Researcher: This site mixes greasy side chains with charged ones and exposed backbone, so a binder must cover nonpolar surface while replacing the hydrogen bonds that polar groups make with water. The target is a bacterial NAD dependent epimerase/dehydratase family protein, possibly just one domain of it.

Target sequence: MGKQALIVGATGIVGTSLAEHLLTRGWEVSGLSRRPSDAIKGLVPIAADLLDPSGLRAALERVRPTHLFFATWSRHPTEAENIRVNGAILRNLLDVLRPKESIEHFALVTGLKHYIGPFEA

Starting nanobody: QVQLVESGGGLVQAGGSLRLSCAASGNTRNILRVGWYRQTPGSQRELVATIGGNLRPNAGNTNYVDSVKGRFTISGDNAKNTVYLQMSSLKPEDTAVYYCNLRWVDVERFVSYEYWGQGTQVTVSS

In silico complex, binder last:
């Protein structure tokens, strides 16, 4: 089985860089965002609202990633809201993807690692 | 956190069979995959077989290294959080320490974890 990445937030700075890197390494790469771009040659764009579970299910029907990269972070006035909203997004994604049983790896990919840290202890 | 305990290893003659078990305890929600790996001294751990997180084998959720296809079967019991490796037609080349590996996602912390058991020795004599 080849390596198939699904990058959530593939149009952001981090997501774009990751997509380009994986494509040069021979990966199949899909990029999920509300308004996908065709600027990255070889990237398969997928459009969906991350807070719409039925829309996500439809958009990801034929996607069986081995690697899920969470390369987006919705920002809100409090850290509690950030975690609640981004947690809902991740839960929506896993509800669609985990039953497919293809995922081998999950990673949060941000330049803001510090924002995730306060909940590690 | 998750703890893994392997069992079922031992000494067996070539052509024989063994069934390895890997029991997972603790918070096992959101398991992505469970696998068996093996290692001989001086070598890196080699993937042997994997199964998807619901622990029910099917063609789309299991993988085997070529050298064990047709001889080894990975399966699971979701109610017991246990994964098995049924090994048949064993060869001396299958001699190794066998390790259980589990990958798990904590949705609230946005991290994944990888857990390894302590390993169980399988020795196949000629």
């Amino acid at each position: 089985m080849g390596k198939q990445a699904l990058i959530v937030g593939a149009t952001g700075i981090v997501g774009t860089s990751l997509a380009e890197h994986l494509l040069t390494r021979g990966w199949e790469v899909s990029g999920l965002s509300r308004r996908p771009s065709d600027a990255i040659k070889g990237l398969v764009p997928i459009a969906a609202d991350l807070l719409d579970p039925s829309g996500l299910r439809a958009a990801l029907e034929r996607v069986r990633p081995t690697h899920l990269f969470f390369a987006t972070w919705s920002r809100h006035p409090t850290e509690a809201e950030n975690i609640r909203v981004n947690g809902a997004i991740l839960r929506n994604l896993l509800d669609v993807l985990r039953p497919k049983e293809s995922i081998e790896h999950f990673a949060l990919v941000t330049g803001l690692k510090h924002y995730i840290g306060p909940f590690e202890a | 956190q998750v703890q893994l305990v392997e069992s079922g290893g031992g000494l067996v003659q070539a052509g024989g069979s063994l069934r390895l078990s890997c029991a997972a305890s603790g918070n096992t929600r959101n398991i992505l995959r469970v696998g068996w790996y093996r290692q001989t001294p001086g070598s890196q751990r080699e993937l042997v077989a994997t199964i998807g997180g619901n622990l029910r084998p099917n063609a789309g959720n299991t993988n085997y290294v070529d050298s064990v296809k047709g001889r080894f079967t990975i399966s699971g019991d979701n109610a017991k959080n246990t994964v098995y490796l049924q090994m048949s037609s064993l060869k001396p080349e299958d001699t190794a320490v066998y390790y259980c590996n589990l990958r798990w996602v904590d949705v609230e912390r946005f991290v994944s974890y990888e857990y390894w058991g302590q390993g169980t020795q399988v020795t196949v004599s000629s």

How do they meet?

Modeller: Every structure and binding outcome here comes from computation, not experiment. Numbering runs sequentially along each chain, without an antibody scheme. The binder's CDR1 and CDR2 loops face target R98, E101, I103 and E104. In CDR3, binder V105, V107 and F110 cover a largely nonpolar patch that includes target W73, helix residues L90 and L94, and strand residue F106. Each variant is compared with the baseline, the best design so far.

Researcher: What does R109P in CDR3 do?

Modeller: It is strongly disfavored by the calculation. Binder R109 has no lasting contact with the target, yet with proline the nanobody cannot be placed reliably. Proline restricts the backbone and removes an amide hydrogen, so it may distort the loop that carries binder V107 and F110.

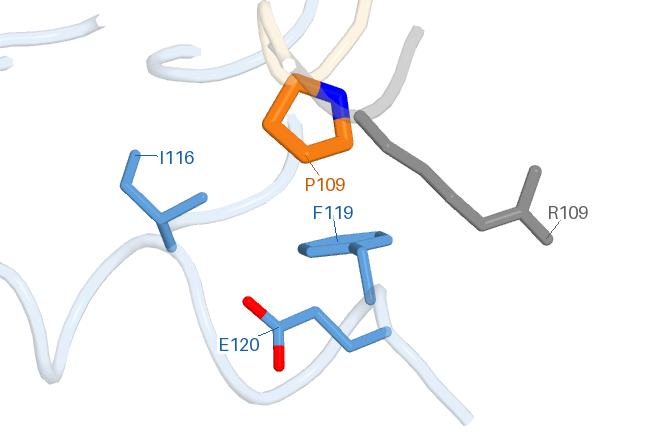
R109P is overlaid on the earlier pose near target I116, F119 and E120, with the old side chain gray, the new one orange and target residues blue. Only one of the repeated predictions is pictured each time, with dashes for its possible hydrogen bonds; only those that persist from model to model count as bonds in the text.

Researcher: And G53S, in CDR2?

Modeller: This variant is predicted to bind much more tightly and becomes the baseline. Glycine offers target E101 only a backbone hydrogen bond. Serine keeps that and adds one from its hydroxyl, while binder L32 gains contact with target R98. A small donor beside an acidic residue plausibly accounts for the gain.

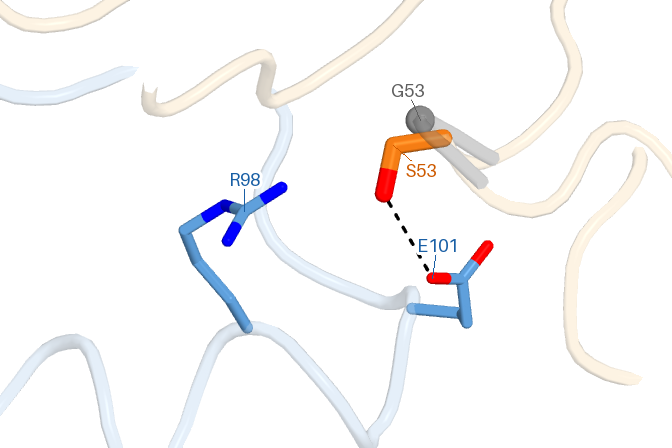
G53S is shown with target R98 and E101.

Researcher: How does W104G in CDR3 fare?

Modeller: The calculation favors it, so it is carried forward. Neither residue contacts the target consistently, and binder S112 loses its hydrogen bond to the backbone of target F106. The contacts therefore do not explain the improvement.

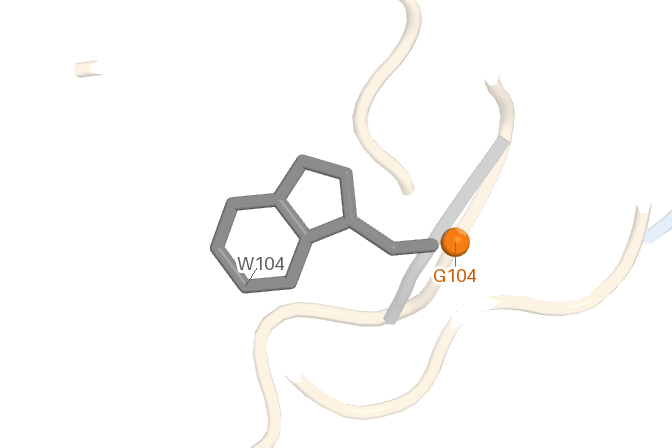
W104G is shown, with no target residue close enough to draw.

Researcher: What about F110V, further along that loop?

Modeller: Predicted affinity is about the same, and the baseline keeps phenylalanine. Its ring lies against target W73, N86, G87 and L90, whereas valine meets W73, I83 and N86. Among other shifts, binder V105 takes up target L90, and binder R33 forms a salt bridge with target E104, which may offset the smaller side chain.

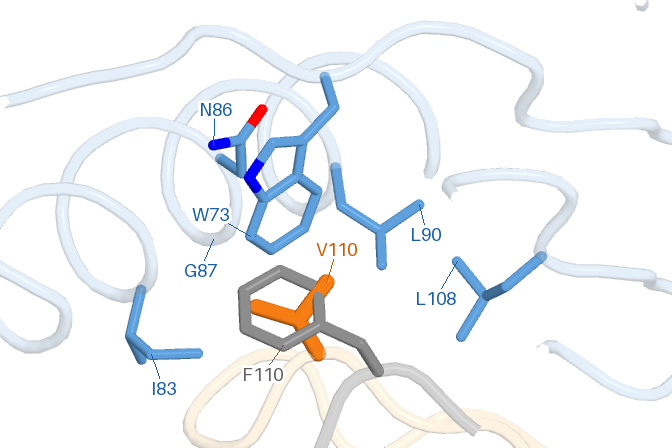
F110V appears among target W73, I83, N86, G87, L90 and L108.

Researcher: What happens with S53R in CDR2?

Modeller: It is expected to reduce affinity. In the current baseline, the serine side chain hydrogen bonds to both target R98 and E101. Arginine retains only the backbone bond to E101, although binder N63 gains a bond to target E104. A positive charge might seem suited to glutamate, but this one is probably too long and too near target R98.

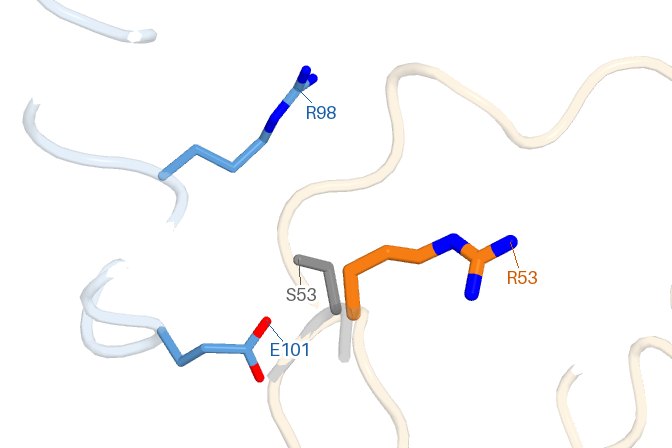
S53R is shown beside target R98 and E101.

Researcher: And V107H in CDR3?

Modeller: The variant is predicted to bind more weakly. Valine rests on the target helix at G87, L90 and R91. Histidine keeps the latter two but loses G87, while binder N30 picks up target R98. A compact, nonpolar side chain may fit this helical surface better than a polar ring.

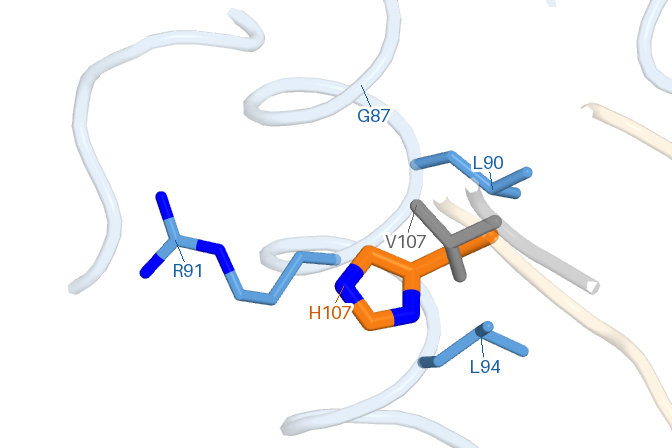
V107H is drawn with target G87, L90, R91 and L94.

Researcher: What comes of N30I in CDR1?

Modeller: It is disfavored by the calculation. Asparagine touches target L94, while isoleucine sits against R98 instead. Binder L32 and R33 both lose target I103, and new polar links from binder R33 and T50 to target E104 apparently do not compensate. Adding hydrophobic surface need not improve packing.

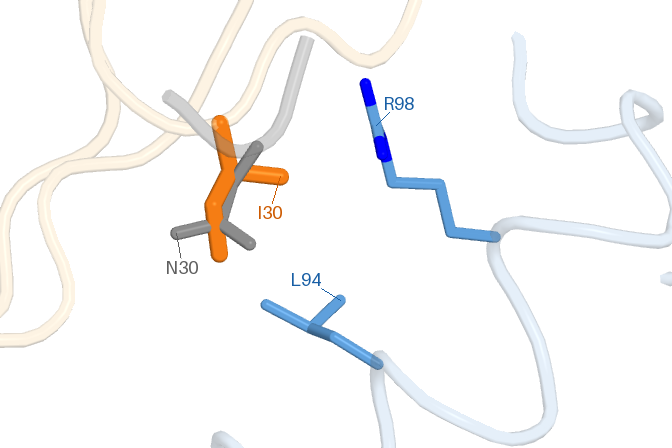
N30I appears with target L94 and R98.

Researcher: How about L32Y in the same loop?

Modeller: That edit is expected to enhance affinity, and it joins the baseline. Leucine contacts target R98 and I103. Tyrosine lies along target I103, E104, H105 and F106 and hydrogen bonds to the F106 backbone. Binder S112 regains its bond to that backbone, and binder N54 gains one to target E101. Tyrosine seems to suit the strand by pairing a broad ring with a polar tip.

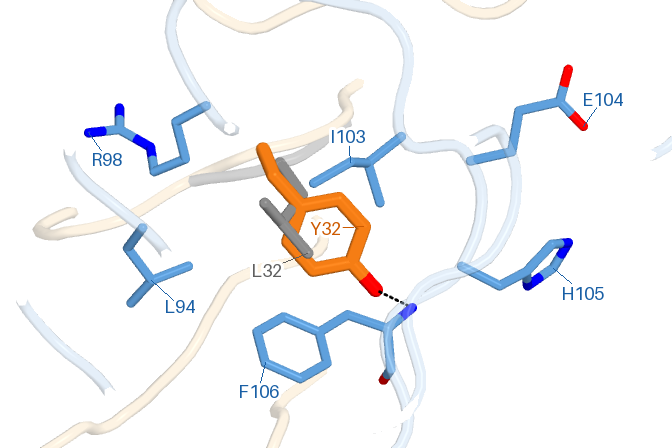
L32Y is shown with target L94, R98, I103, E104, H105 and F106.

Researcher: What does S112R in CDR3 do?

Modeller: Weaker binding is predicted, so serine stays. Arginine preserves the hydrogen bond to the backbone of target F106 and adds packing against that residue, so the contacts give no clear reason. Confining a long, charged side chain could carry its own cost.

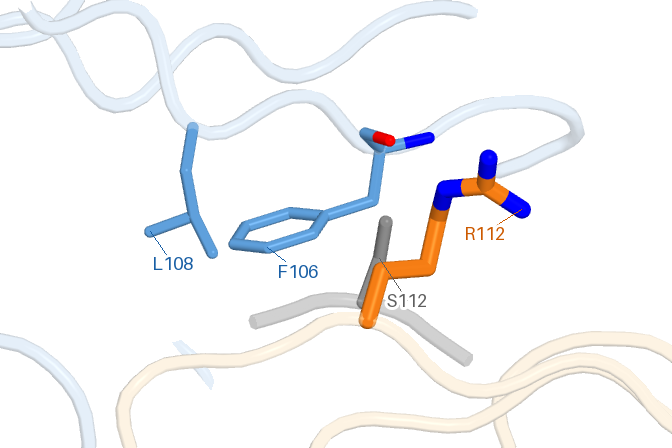
S112R is drawn beside target F106 and L108.

Researcher: And S53H in CDR2?

Modeller: The calculation has no real preference, and serine is retained. Histidine makes both backbone and side-chain hydrogen bonds to target E101, and leans against target R98 instead of bonding to it. Serine and histidine thus share a side-chain bond to E101 that glycine and arginine lack, which may be why they fare better.

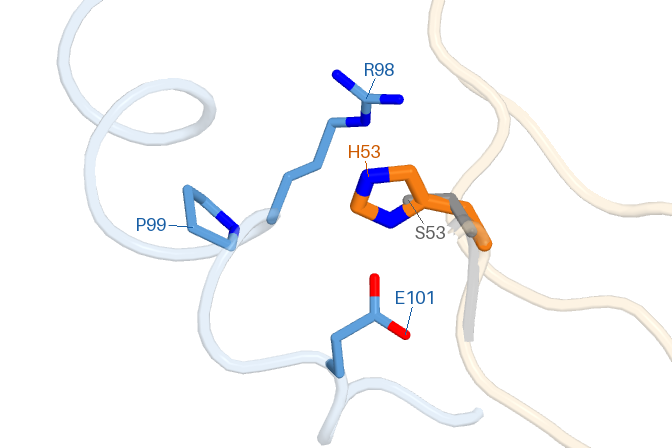
S53H appears with target R98, P99 and E101.

Researcher: How does Y32Q in CDR1 compare?

Modeller: It is predicted to bind far more weakly. Tyrosine spans target I103 through F106, but glutamine yields no dependable binding arrangement, so its contacts cannot be read. Since leucine also supports an interface, I infer that this position needs substantial nonpolar surface, and that hydrogen-bonding ability alone is insufficient.

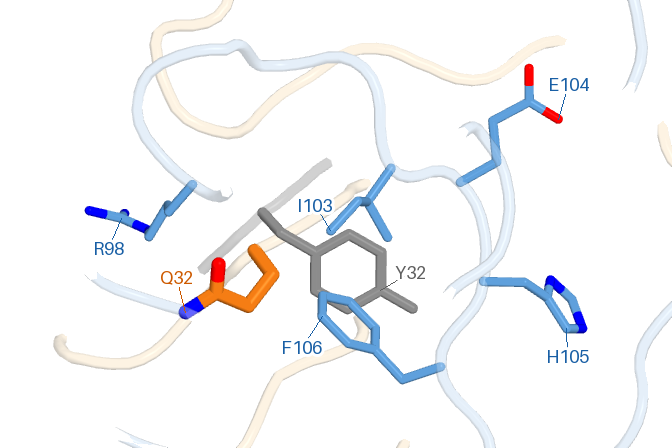
Y32Q is shown with target R98, I103, E104, H105 and F106.

Researcher: What about V105P in CDR3?

Modeller: The calculation disfavors it heavily. Proline still touches target L94 and F106, as valine does. Elsewhere, binder N54 and N61 lose hydrogen bonds to target E101, and binder V107 loses target R91. Binder R29 gains a backbone bond to target R98 but approaches the like charge of target R91. The constrained backbone may shift the wider interface.

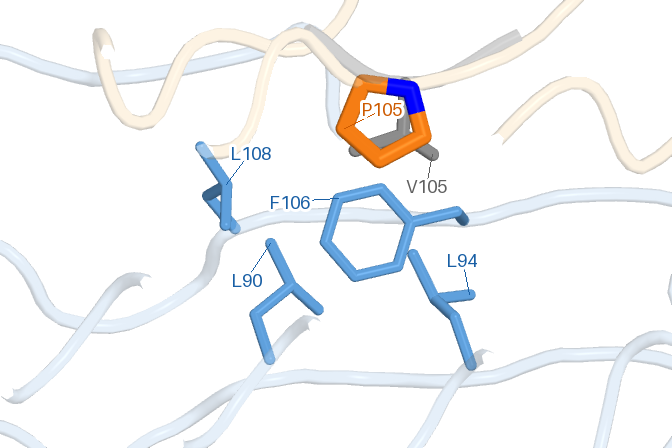
V105P is drawn with target L90, L94, F106 and L108.

Researcher: What is the effect of R33K in CDR1?

Modeller: Reduced affinity is expected. Both residues rest against target E104, but lysine loses arginine's hydrogen bond to the backbone of target E101. Bonds from binder N54 to target E101 and binder G60 to target R64 also disappear. The charge is unchanged, so arginine's reach and multiple donors probably matter.

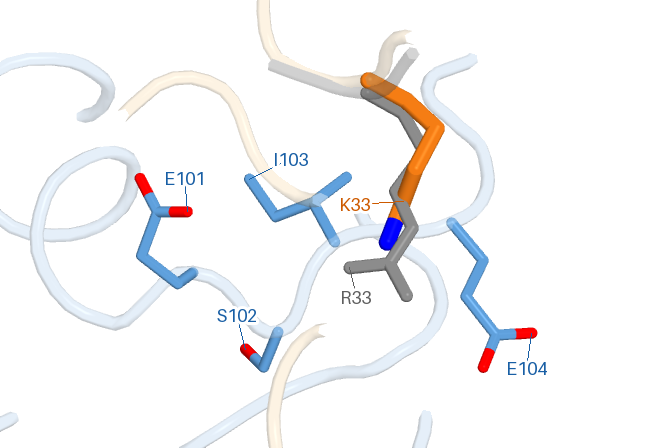
R33K appears beside target E101, S102, I103 and E104.

Researcher: And V105T in CDR3?

Modeller: This variant is predicted to bind more weakly. Threonine is close to valine in shape but replaces a methyl with a hydroxyl, and it keeps target F106 while losing L94. Hydrogen bonds from binder S53 to target R98 and binder N61 to target E101 are also lost. The hydroxyl likely suits this greasy patch poorly.

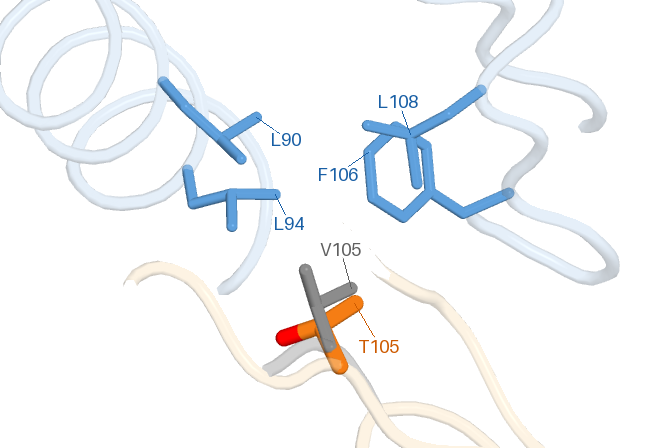
V105T is shown with target L90, L94, F106 and L108.

Researcher: How does I31V in CDR1 fare?

Modeller: Computed binding is essentially unchanged, and isoleucine stays. Either residue hydrogen bonds to target R98 through its own backbone, so trimming one carbon from the side chain presumably costs little.

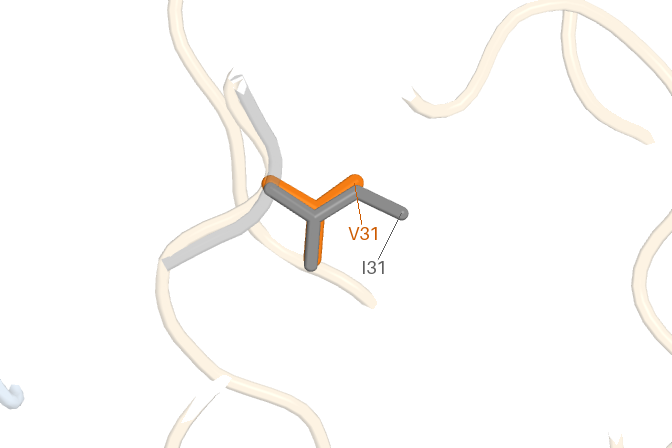
I31V is shown, with no target residue near enough to draw.

Researcher: What happens with N54G in CDR2?

Modeller: It is neither favored nor disfavored by the calculation, so asparagine remains. Glycine keeps the backbone bond to target E101 but gives up the side-chain bond and packing, and binder S53 loses its bonds to E101 too. The contacts do not explain this tolerance, which cautions against treating any one of those bonds as essential.

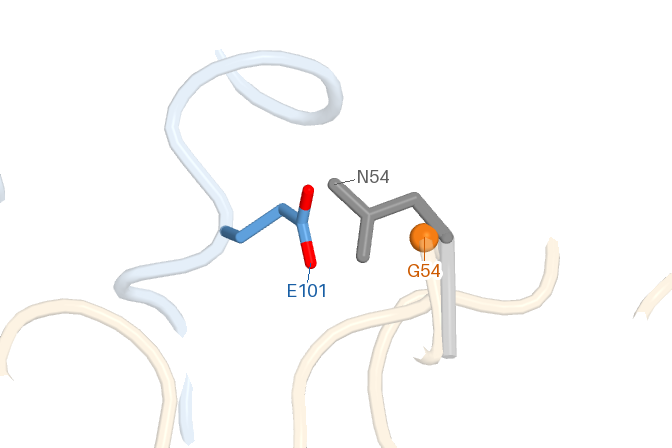
N54G is drawn beside target E101.

Researcher: And V105K in CDR3?

Modeller: It is expected to reduce affinity sharply. Valine nestles against target L94 and F106, whereas the lysine variant has no trustworthy placement. Burying a long, charged side chain there is probably costly, consistent with the milder loss for polar threonine.

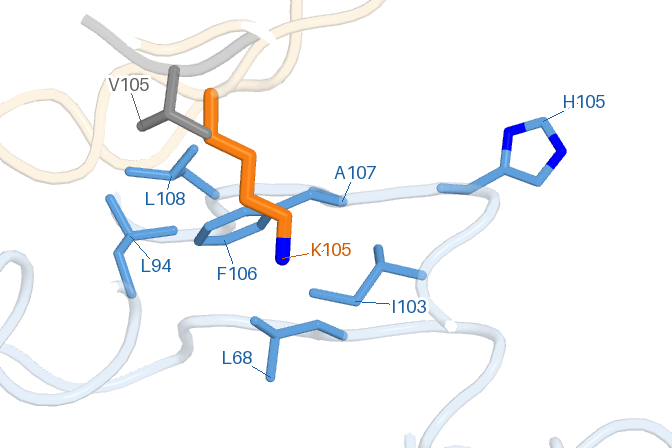
V105K is overlaid on the earlier pose with target L68, L94, I103, H105, F106, A107 and L108.

Researcher: Which design is best overall?

Modeller: The one carrying G53S, W104G and L32Y. It is predicted to bind much more tightly than the starting nanobody, and its interface is modelled with confidence.

Final sequence: QVQLVESGGGLVQAGGSLRLSCAASGNTRNIYRVGWYRQTPGSQRELVATIGSNLRPNAGNTNYVDSVKGRFTISGDNAKNTVYLQMSSLKPEDTAVYYCNLRGVDVERFVSYEYWGQGTQVTVSS

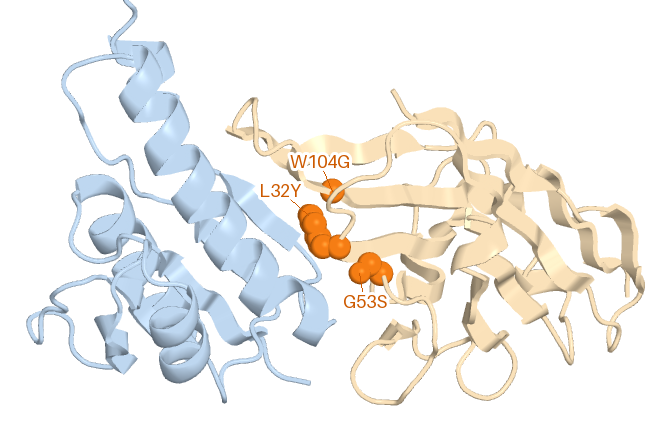
The final complex shows the target in pale blue and the binder in pale orange, with side chains that differ from the start as orange spheres.

Researcher: What does this target want from a binder?

Modeller: The predictions favor nonpolar packing bordered by well-placed hydrogen bonds. On the binder, that means tyrosine at 32 along target I103 to F106, valine at 105 against target L94 and F106, and valine at 107 on the helix. Binder position 110 covers the area near target W73 with either phenylalanine or valine.

Around target E101, they favor serine or histidine at binder position 53 and arginine at 33. Serine is preferred to arginine at binder 112, facing the target F106 backbone, and glycine to tryptophan at binder 104, for reasons the contacts leave open. Binder positions 31 and 54 tolerate smaller residues that keep their backbone bonds.

The predictions argue against proline at binder 105 or 109, polar or charged replacements at 105, histidine at 107, glutamine at 32, isoleucine at 30, lysine at 33 and arginine at 53.